# Nanobody swaps against a Planococcus DUF3168 protein

Our target is a DUF3168 domain-containing protein from Planococcus.

Target sequence: MKEVEHLTTNLIPTVELQKAVYQKLSAHYTTYDLRPPNAQFPYILIGEDVTVDNLTKGDKRTTHNLTIHTFSQSTKSLESKTMNHLVKESLLNDLELSGFYVDLNKLSMMMTTKEEETDGAIHHGIIQFDITIREK

Starting nanobody, numbered sequentially: QVQLVESGGGLVQAGGSLRLSCAASRSTRTILLMGWYRQAPGKQRELVADIFNSGVALYADSVKGRFTIARDNAKNTAYLQMNSLKPEDTAVYYCNAKFFGSTRGNLWGQGTQVTVSS

Predicted starting complex, target first:
């Protein structure tokens, strides 16, 4: 009995957030948490998770500024725009984590830059979220 | 099993119009994104237009102003109205659907031929 209770309290906020984000995004595009040397376009990279503890008595909360990167080597910007909006819609709706409530979830920034390469331009999307999660 | 059923292709003269339909049969989940890709012989498949569940629609520059995409969320169906058709629009048009959630949900239709004669 006591051993089962201890297992349910060992979840790490950043790990569970990354798992949930990966599952949602990898359903639609190749998604990495660490870019391999030969990544094929298009793909998504789960980037930095800047975390702050917001502990109060009775509540264990963490606030995450999570960065998602999209990469597209299409001759037109349509693929990049679609990917960026899909990341936004996928993560702002129905994001669920094992062992945590999602108390706040909002888009904090979205931008696209263009990187020149020998085989054409790479469209690089940067989408950031502020997500506050709390232990169940 | 969810299947995409496409219709509405055919032969039309330049300047004419066609309306493509794509319906997701037996779907029990909300579709996040529906869209059309097209592929002409010897060319790569390219995204033409897509529309999110929210109603946000995006278009390739080559079709902007001529094509309109719409969806009926209650019927899980998307429509592509293609006006002012040009011979360079000739291709097989493939419907694609992406679902909400963590489950893999990237589905493709069988394709529908659109031929625009000069």
């Amino acid at each position: 009995m006591k051993e089962v209770e201890h297992l349910t309290t060992n979840l790490i906020p950043t790990v569970e957030l990354q798992k949930a984000v990966y599952q949602k995004l990898s359903a639609h595009y190749t998604t990495y948490d660490l870019r391999p040397p030969n990544a094929q376009f298009p793909y998504i990279l789960i980037g930095e998770d800047v975390t702050v503890d917001n502990l109060t008595k009775g509540d264990k909360r963490t606030t995450h500024n999570l960065t998602i990167h999209t990469f597209s080597q299409s001759t037109k910007s349509l693929e990049s725009k679609t990917m960026n909006h899909l990341v936004k819609e996928s993560l702002l709706n129905d994001l669920e984590l094992s062992g945590f409530y999602v108390d706040l979830n909002k888009l904090s920034m979205m931008m696209t830059t263009k990187e020149e390469e020998t085989d054409g331009a790479i469209h690089h999307g940067i989408i950031q979220f502020d997500i506050t999660i709390r232990e169940k | 099993q969810v299947q995409l059923v496409e219709s509405g292709g055919g032969l039309v003269q330049a300047g004419g119009s066609l309306r493509l339909s794509c319906a997701a049969s037996r779907s029990t989940r909300t579709i996040l994104l529906m869209g059309w890709y097209r592929q002409a012989p010897g060319k790569q498949r390219e995204l033409v237009a897509d529309i999110f569940n929210s109603g946000v629609a995006l278009y390739a520059d080559s079709v902007k102003g001529r094509f309109t995409i719409a969806r009926d969320n209650a019927k899980n169906t998307a429509y592509l109205q293609m006006n002012s058709l040009k011979p360079e629009d000739t291709a097989v048009y493939y419907c694609n659907a992406k679902f909400f959630g963590s489950t893999r949900g990237n589905l493709w239709g069988q394709g529908t031929q659109v031929t625009v004669s000069s």

Every structure and outcome we discuss is computed rather than measured.

1. We begin with G101F in the nanobody's CDR3, a predicted loss. Glycine lightly brushes target K24, A27 and H28, whereas phenylalanine finds no steady partner, and binder F52 stops packing on target T82. The loop may struggle to accommodate a ring here. The starting design remains the running best.

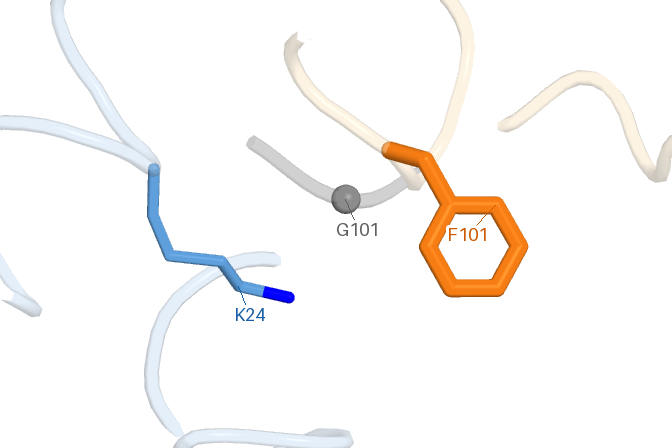
G101F near target K24, with the old side chain gray, the new one orange and target residues blue. Throughout, dashed lines are the polar contacts of just the one model drawn; the discussion ignores those that don't recur across predictions.

2. Next is L58S in CDR2, and predicted binding is much weaker. Leucine rests against target L78, K81 and T82, but with serine the nanobody has no reliable placement. A small polar side chain probably cannot replace leucine's nonpolar packing.

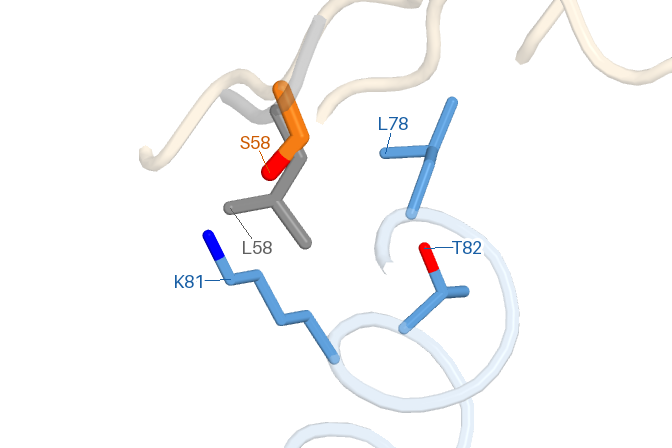
L58S with target L78, K81 and T82.

3. Y59R+G101L+N106E is expected to reduce affinity. In CDR2, position 59 grazes target L78 either way. In CDR3, positions 101 and 106 lose their faint contacts, and binder S102 no longer packs against target Q23. Bulk at 101 is again a suspect, though the swaps arrive together.

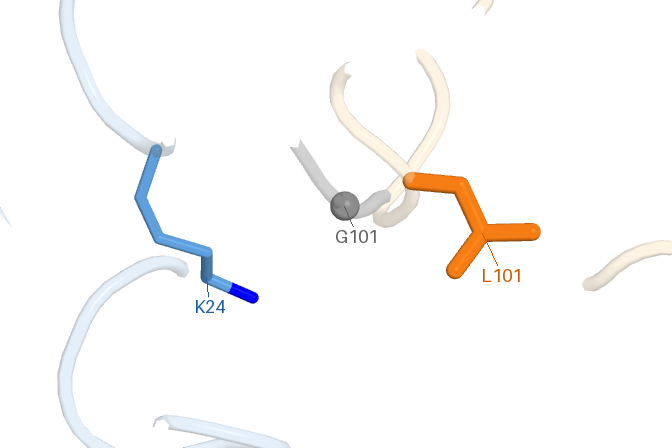
G101L near target K24.

4. L58I+F99Y+G105L gives a large predicted loss. Beforehand, binder L58 covers target L78, K81 and T82, while in CDR3 the F99 backbone hydrogen-bonds to target H28 and G105 skims target A27. Afterward, the complex is too uncertain for us to read contacts or blame one swap.

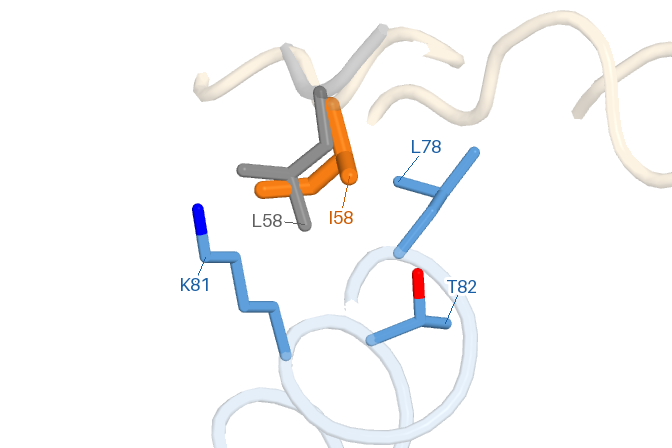
L58I, overlaid on the earlier design's pose, with target L78, K81 and T82.

5. S54T, in CDR2, is computed to be unfavorable. Serine lightly touches target H85 and E89, and threonine keeps only the latter. Binder N106 gains a hydrogen bond to the backbone of target A27, but binder F52 loses its packing on target T82. The added methyl group may nudge CDR2 out of position.

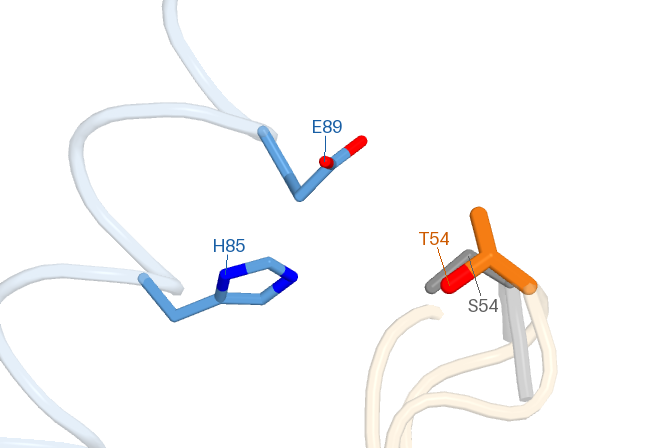
S54T beside target H85 and E89.

6. With L32S+L58I+F99Y, predicted binding is far weaker. L32, in CDR1, normally lies against target L86 and E89, but this design yields no trustworthy pose. It shares two swaps with design 4, so we cannot assign the loss to serine.

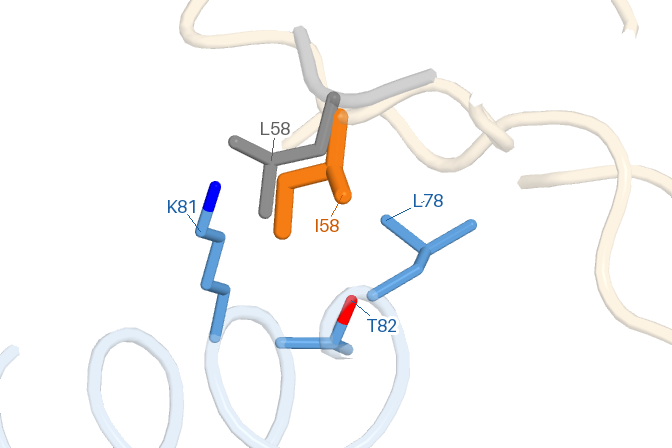
L58I, placed on the earlier design's pose, beside target L78, K81 and T82.

7. L33I+D50L+L58I is expected to reduce affinity sharply. In the running best, CDR1's L33 grazes target T82 and L86, and CDR2's D50 hydrogen-bonds to that threonine. A leucine side chain cannot make this bond, and no dependable pose emerges. Each design containing L58I fares badly, although none isolates it.

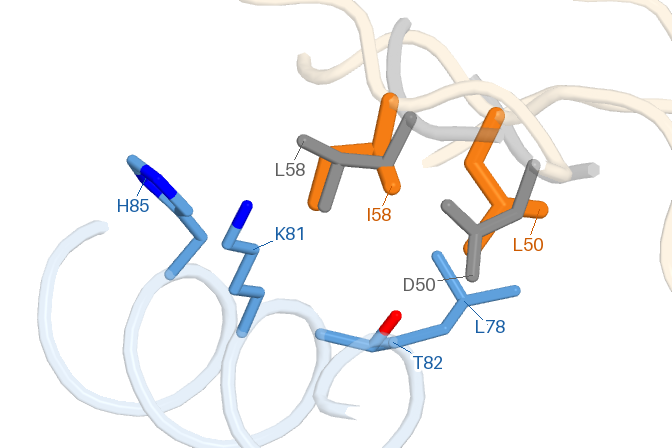
L58I and D50L with target L78, K81, T82 and H85.

8. For D50K+F52M+G101N, we get a large predicted loss. The swaps reverse the charge beside target T82, remove a CDR2 ring that packs against target T82, H85 and L86, and enlarge binder position 101. Any of these could matter, and the new pose is too uncertain to tell us which.

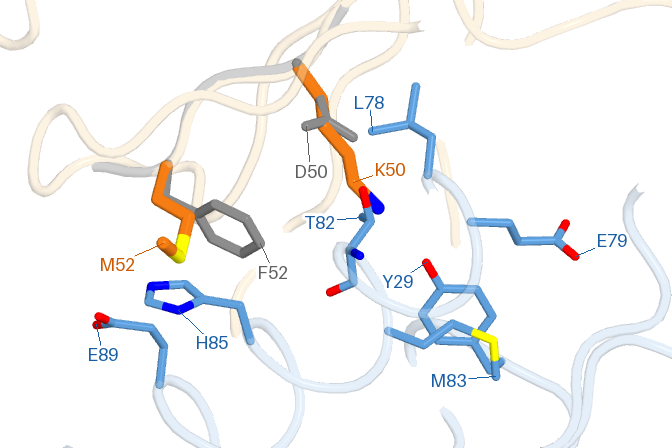
F52M and D50K, overlaid on the earlier design's pose, with target residues including T82, H85 and E89.

9. S54D+Y59R+F100Y gives a predicted gain. Binder position 54 goes from a light touch to a hydrogen bond with target H85, despite placing a negative charge near target E89. Binder Y100 packs against target N93, which phenylalanine only brushes, while R59 keeps the faint contact with target L78. Better polar pairing may explain the result. All three swaps enter the running best.

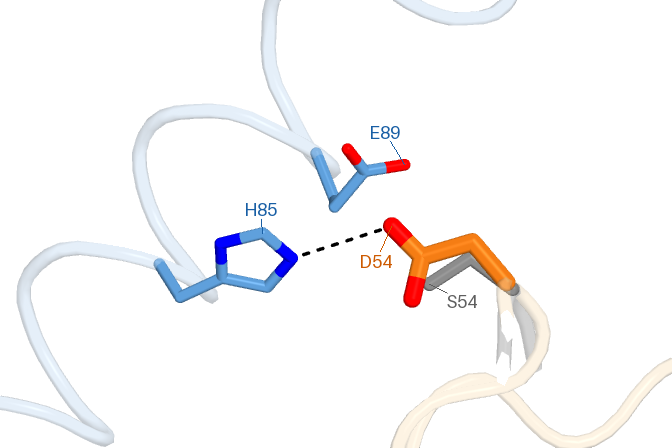
S54D beside target H85 and E89.

10. R59Y leaves predicted binding about the same. Both side chains just graze target L78. This suggests that the preceding gain comes from S54D, F100Y or both. The running best keeps R59.

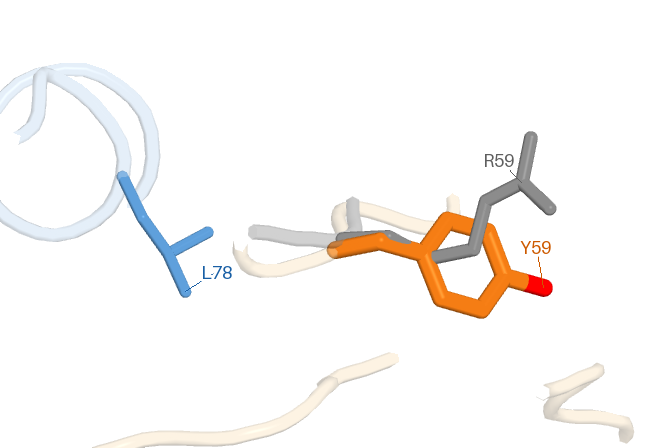
R59Y near target L78.

11. V56Q, in CDR2, is computed to be strongly unfavorable. Valine sits against target H85, which glutamine hardly touches. Binder D54 also loses its hydrogen bond to that histidine, and binder F52 its packing on target T82. A compact nonpolar residue here seems to support its neighbors.

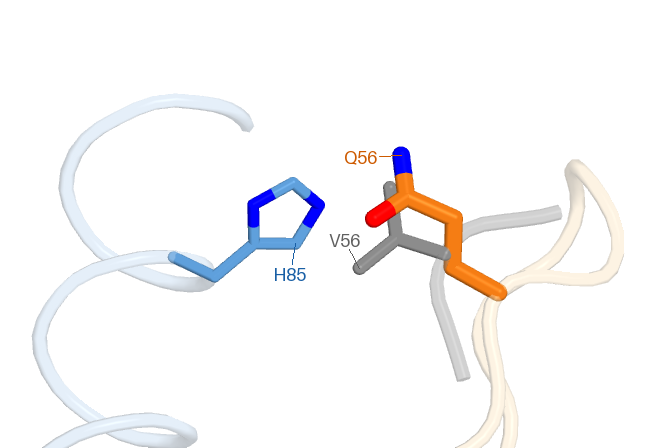
V56Q beside target H85.

12. With F99M, predicted binding is weaker. The hydrogen bond to target H28 survives, since it uses the binder's backbone. The contacts do not explain this loss, though the ring might help shape CDR3.

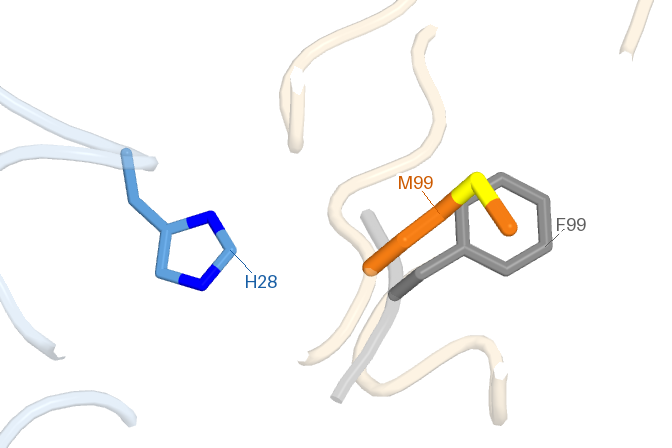
F99M beside target H28.

13. L33F+R59H+Y100F is expected to reduce affinity. Binder F33 packs on target T82 more fully than leucine does, H59 still grazes target L78, and F100 retains the packing on target N93. Crowding at 33 or the missing hydroxyl at 100 could be responsible, but the contacts show no clear cause.

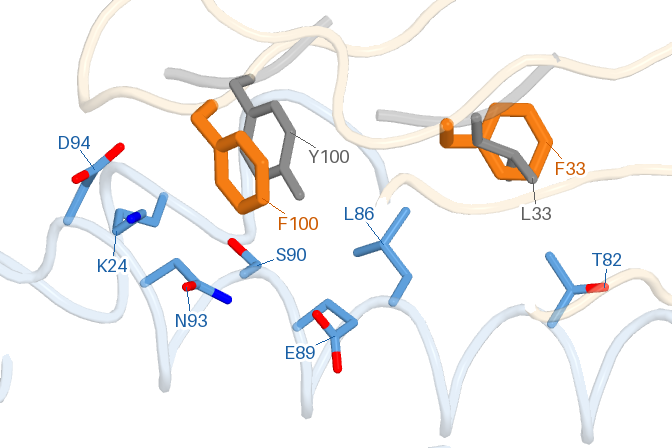
Y100F and L33F with target residues including T82, L86, E89 and N93.

14. L32F brings a large predicted loss. Phenylalanine keeps leucine's contacts with target L86 and E89 and even adds S90, so the contacts alone offer no explanation. Perhaps a rigid ring fits this helical surface only with strain.

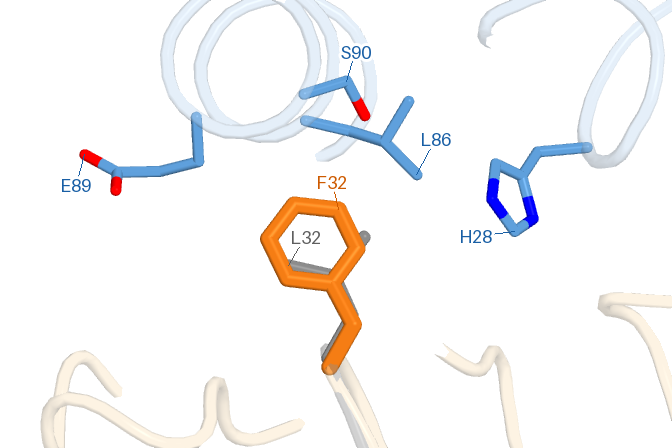
L32F with target H28, L86, E89 and S90.

15. G101S is computed to be favorable. Glycine brushes target K24 and A27, while serine has no lasting target contact. However, binder L32 now packs against target S90, and the backbone of binder Y100 hydrogen-bonds to target K24. The benefit looks indirect: serine may steady the loop without the bulk of the earlier replacements. It joins the running best.

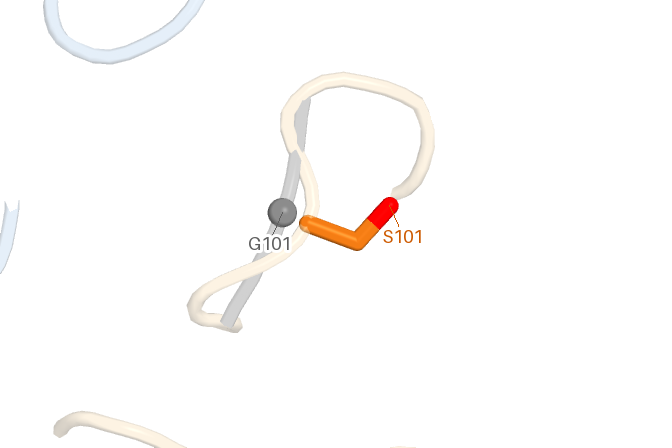
G101S, with no target residue close enough to be drawn.

16. With L33S+R59Y+K98R, predicted binding is much weaker. In CDR3, R98 keeps lysine's packing on target H28 and L86 and adds a hydrogen bond to the histidine. Binder D54 and Y100 also gain contacts with target E89, and position 59 changes little. But binder S33 loses leucine's light contacts, D50 its bond to target T82, F52 its packing there, and L58 its packing on target L78. The new contacts apparently cannot make up for loosening CDR2.

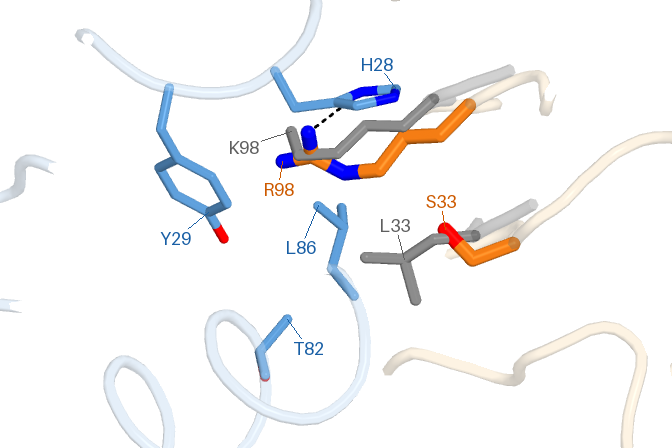
K98R and L33S with target H28, Y29, T82 and L86.

17. L32M is expected to enhance affinity. Methionine preserves leucine's packing against target L86, E89 and S90 and also reaches H28, while binder Y100 gains a hydrogen bond to target E89. A flexible nonpolar chain may follow this surface better than either branched leucine or rigid phenylalanine. We carry M32 into the running best.

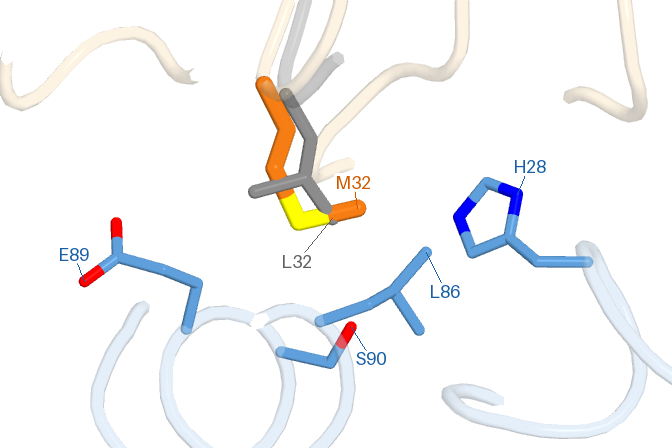
L32M with target H28, L86, E89 and S90.

18. F52Y+D54H+S102Y is computed to be highly unfavorable. The swaps add a hydroxyl to the ring lying against target T82, H85, L86 and E89, replace the aspartate bonded to target H85, and put bulk beside target Q23 and K24. No reliable pose results, and we cannot separate their effects.

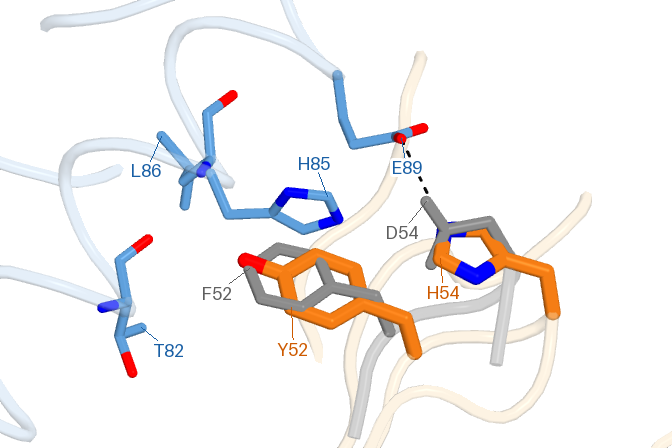
F52Y and D54H with target T82, H85, L86 and E89.

The overall best is design 17, carrying L32M+S54D+Y59R+F100Y+G101S. Its predicted binding is far stronger than the starting nanobody's, and its interface is modelled with confidence.

Final sequence: QVQLVESGGGLVQAGGSLRLSCAASRSTRTIMLMGWYRQAPGKQRELVADIFNDGVALRADSVKGRFTIARDNAKNTAYLQMNSLKPEDTAVYYCNAKFYSSTRGNLWGQGTQVTVSS

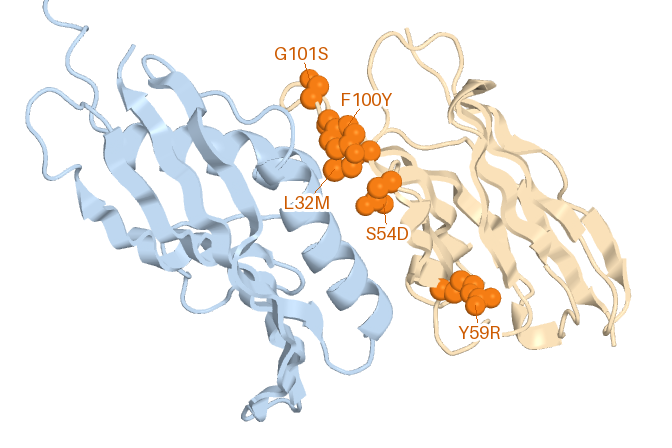
The final complex, with the target pale blue, the binder pale orange and side chains that differ from the start as orange spheres.

So what does this target want from a binder? The predictions favor nonpolar packing along the target helix from L78 to S90, supplied by binder framework L47, aromatic F52, compact V56, L58 and flexible M32. Alongside these, binder aspartates 50 and 54 hydrogen-bond to target T82 and H85, respectively.

In CDR3, the predictions favor K98 against target H28 and L86, phenylalanine at 99, and a tyrosine at 100 that reaches target K24, E89 and N93. Small serines suit binder positions 101 and 102, while 59 accepts arginine or tyrosine.

They argue against phenylalanine at binder 32 or 101, threonine at 54, methionine at 99 and the polar replacements tried at 56 and 58. Added contacts alone do not ensure a predicted gain, particularly when the packing around target T82 is disturbed.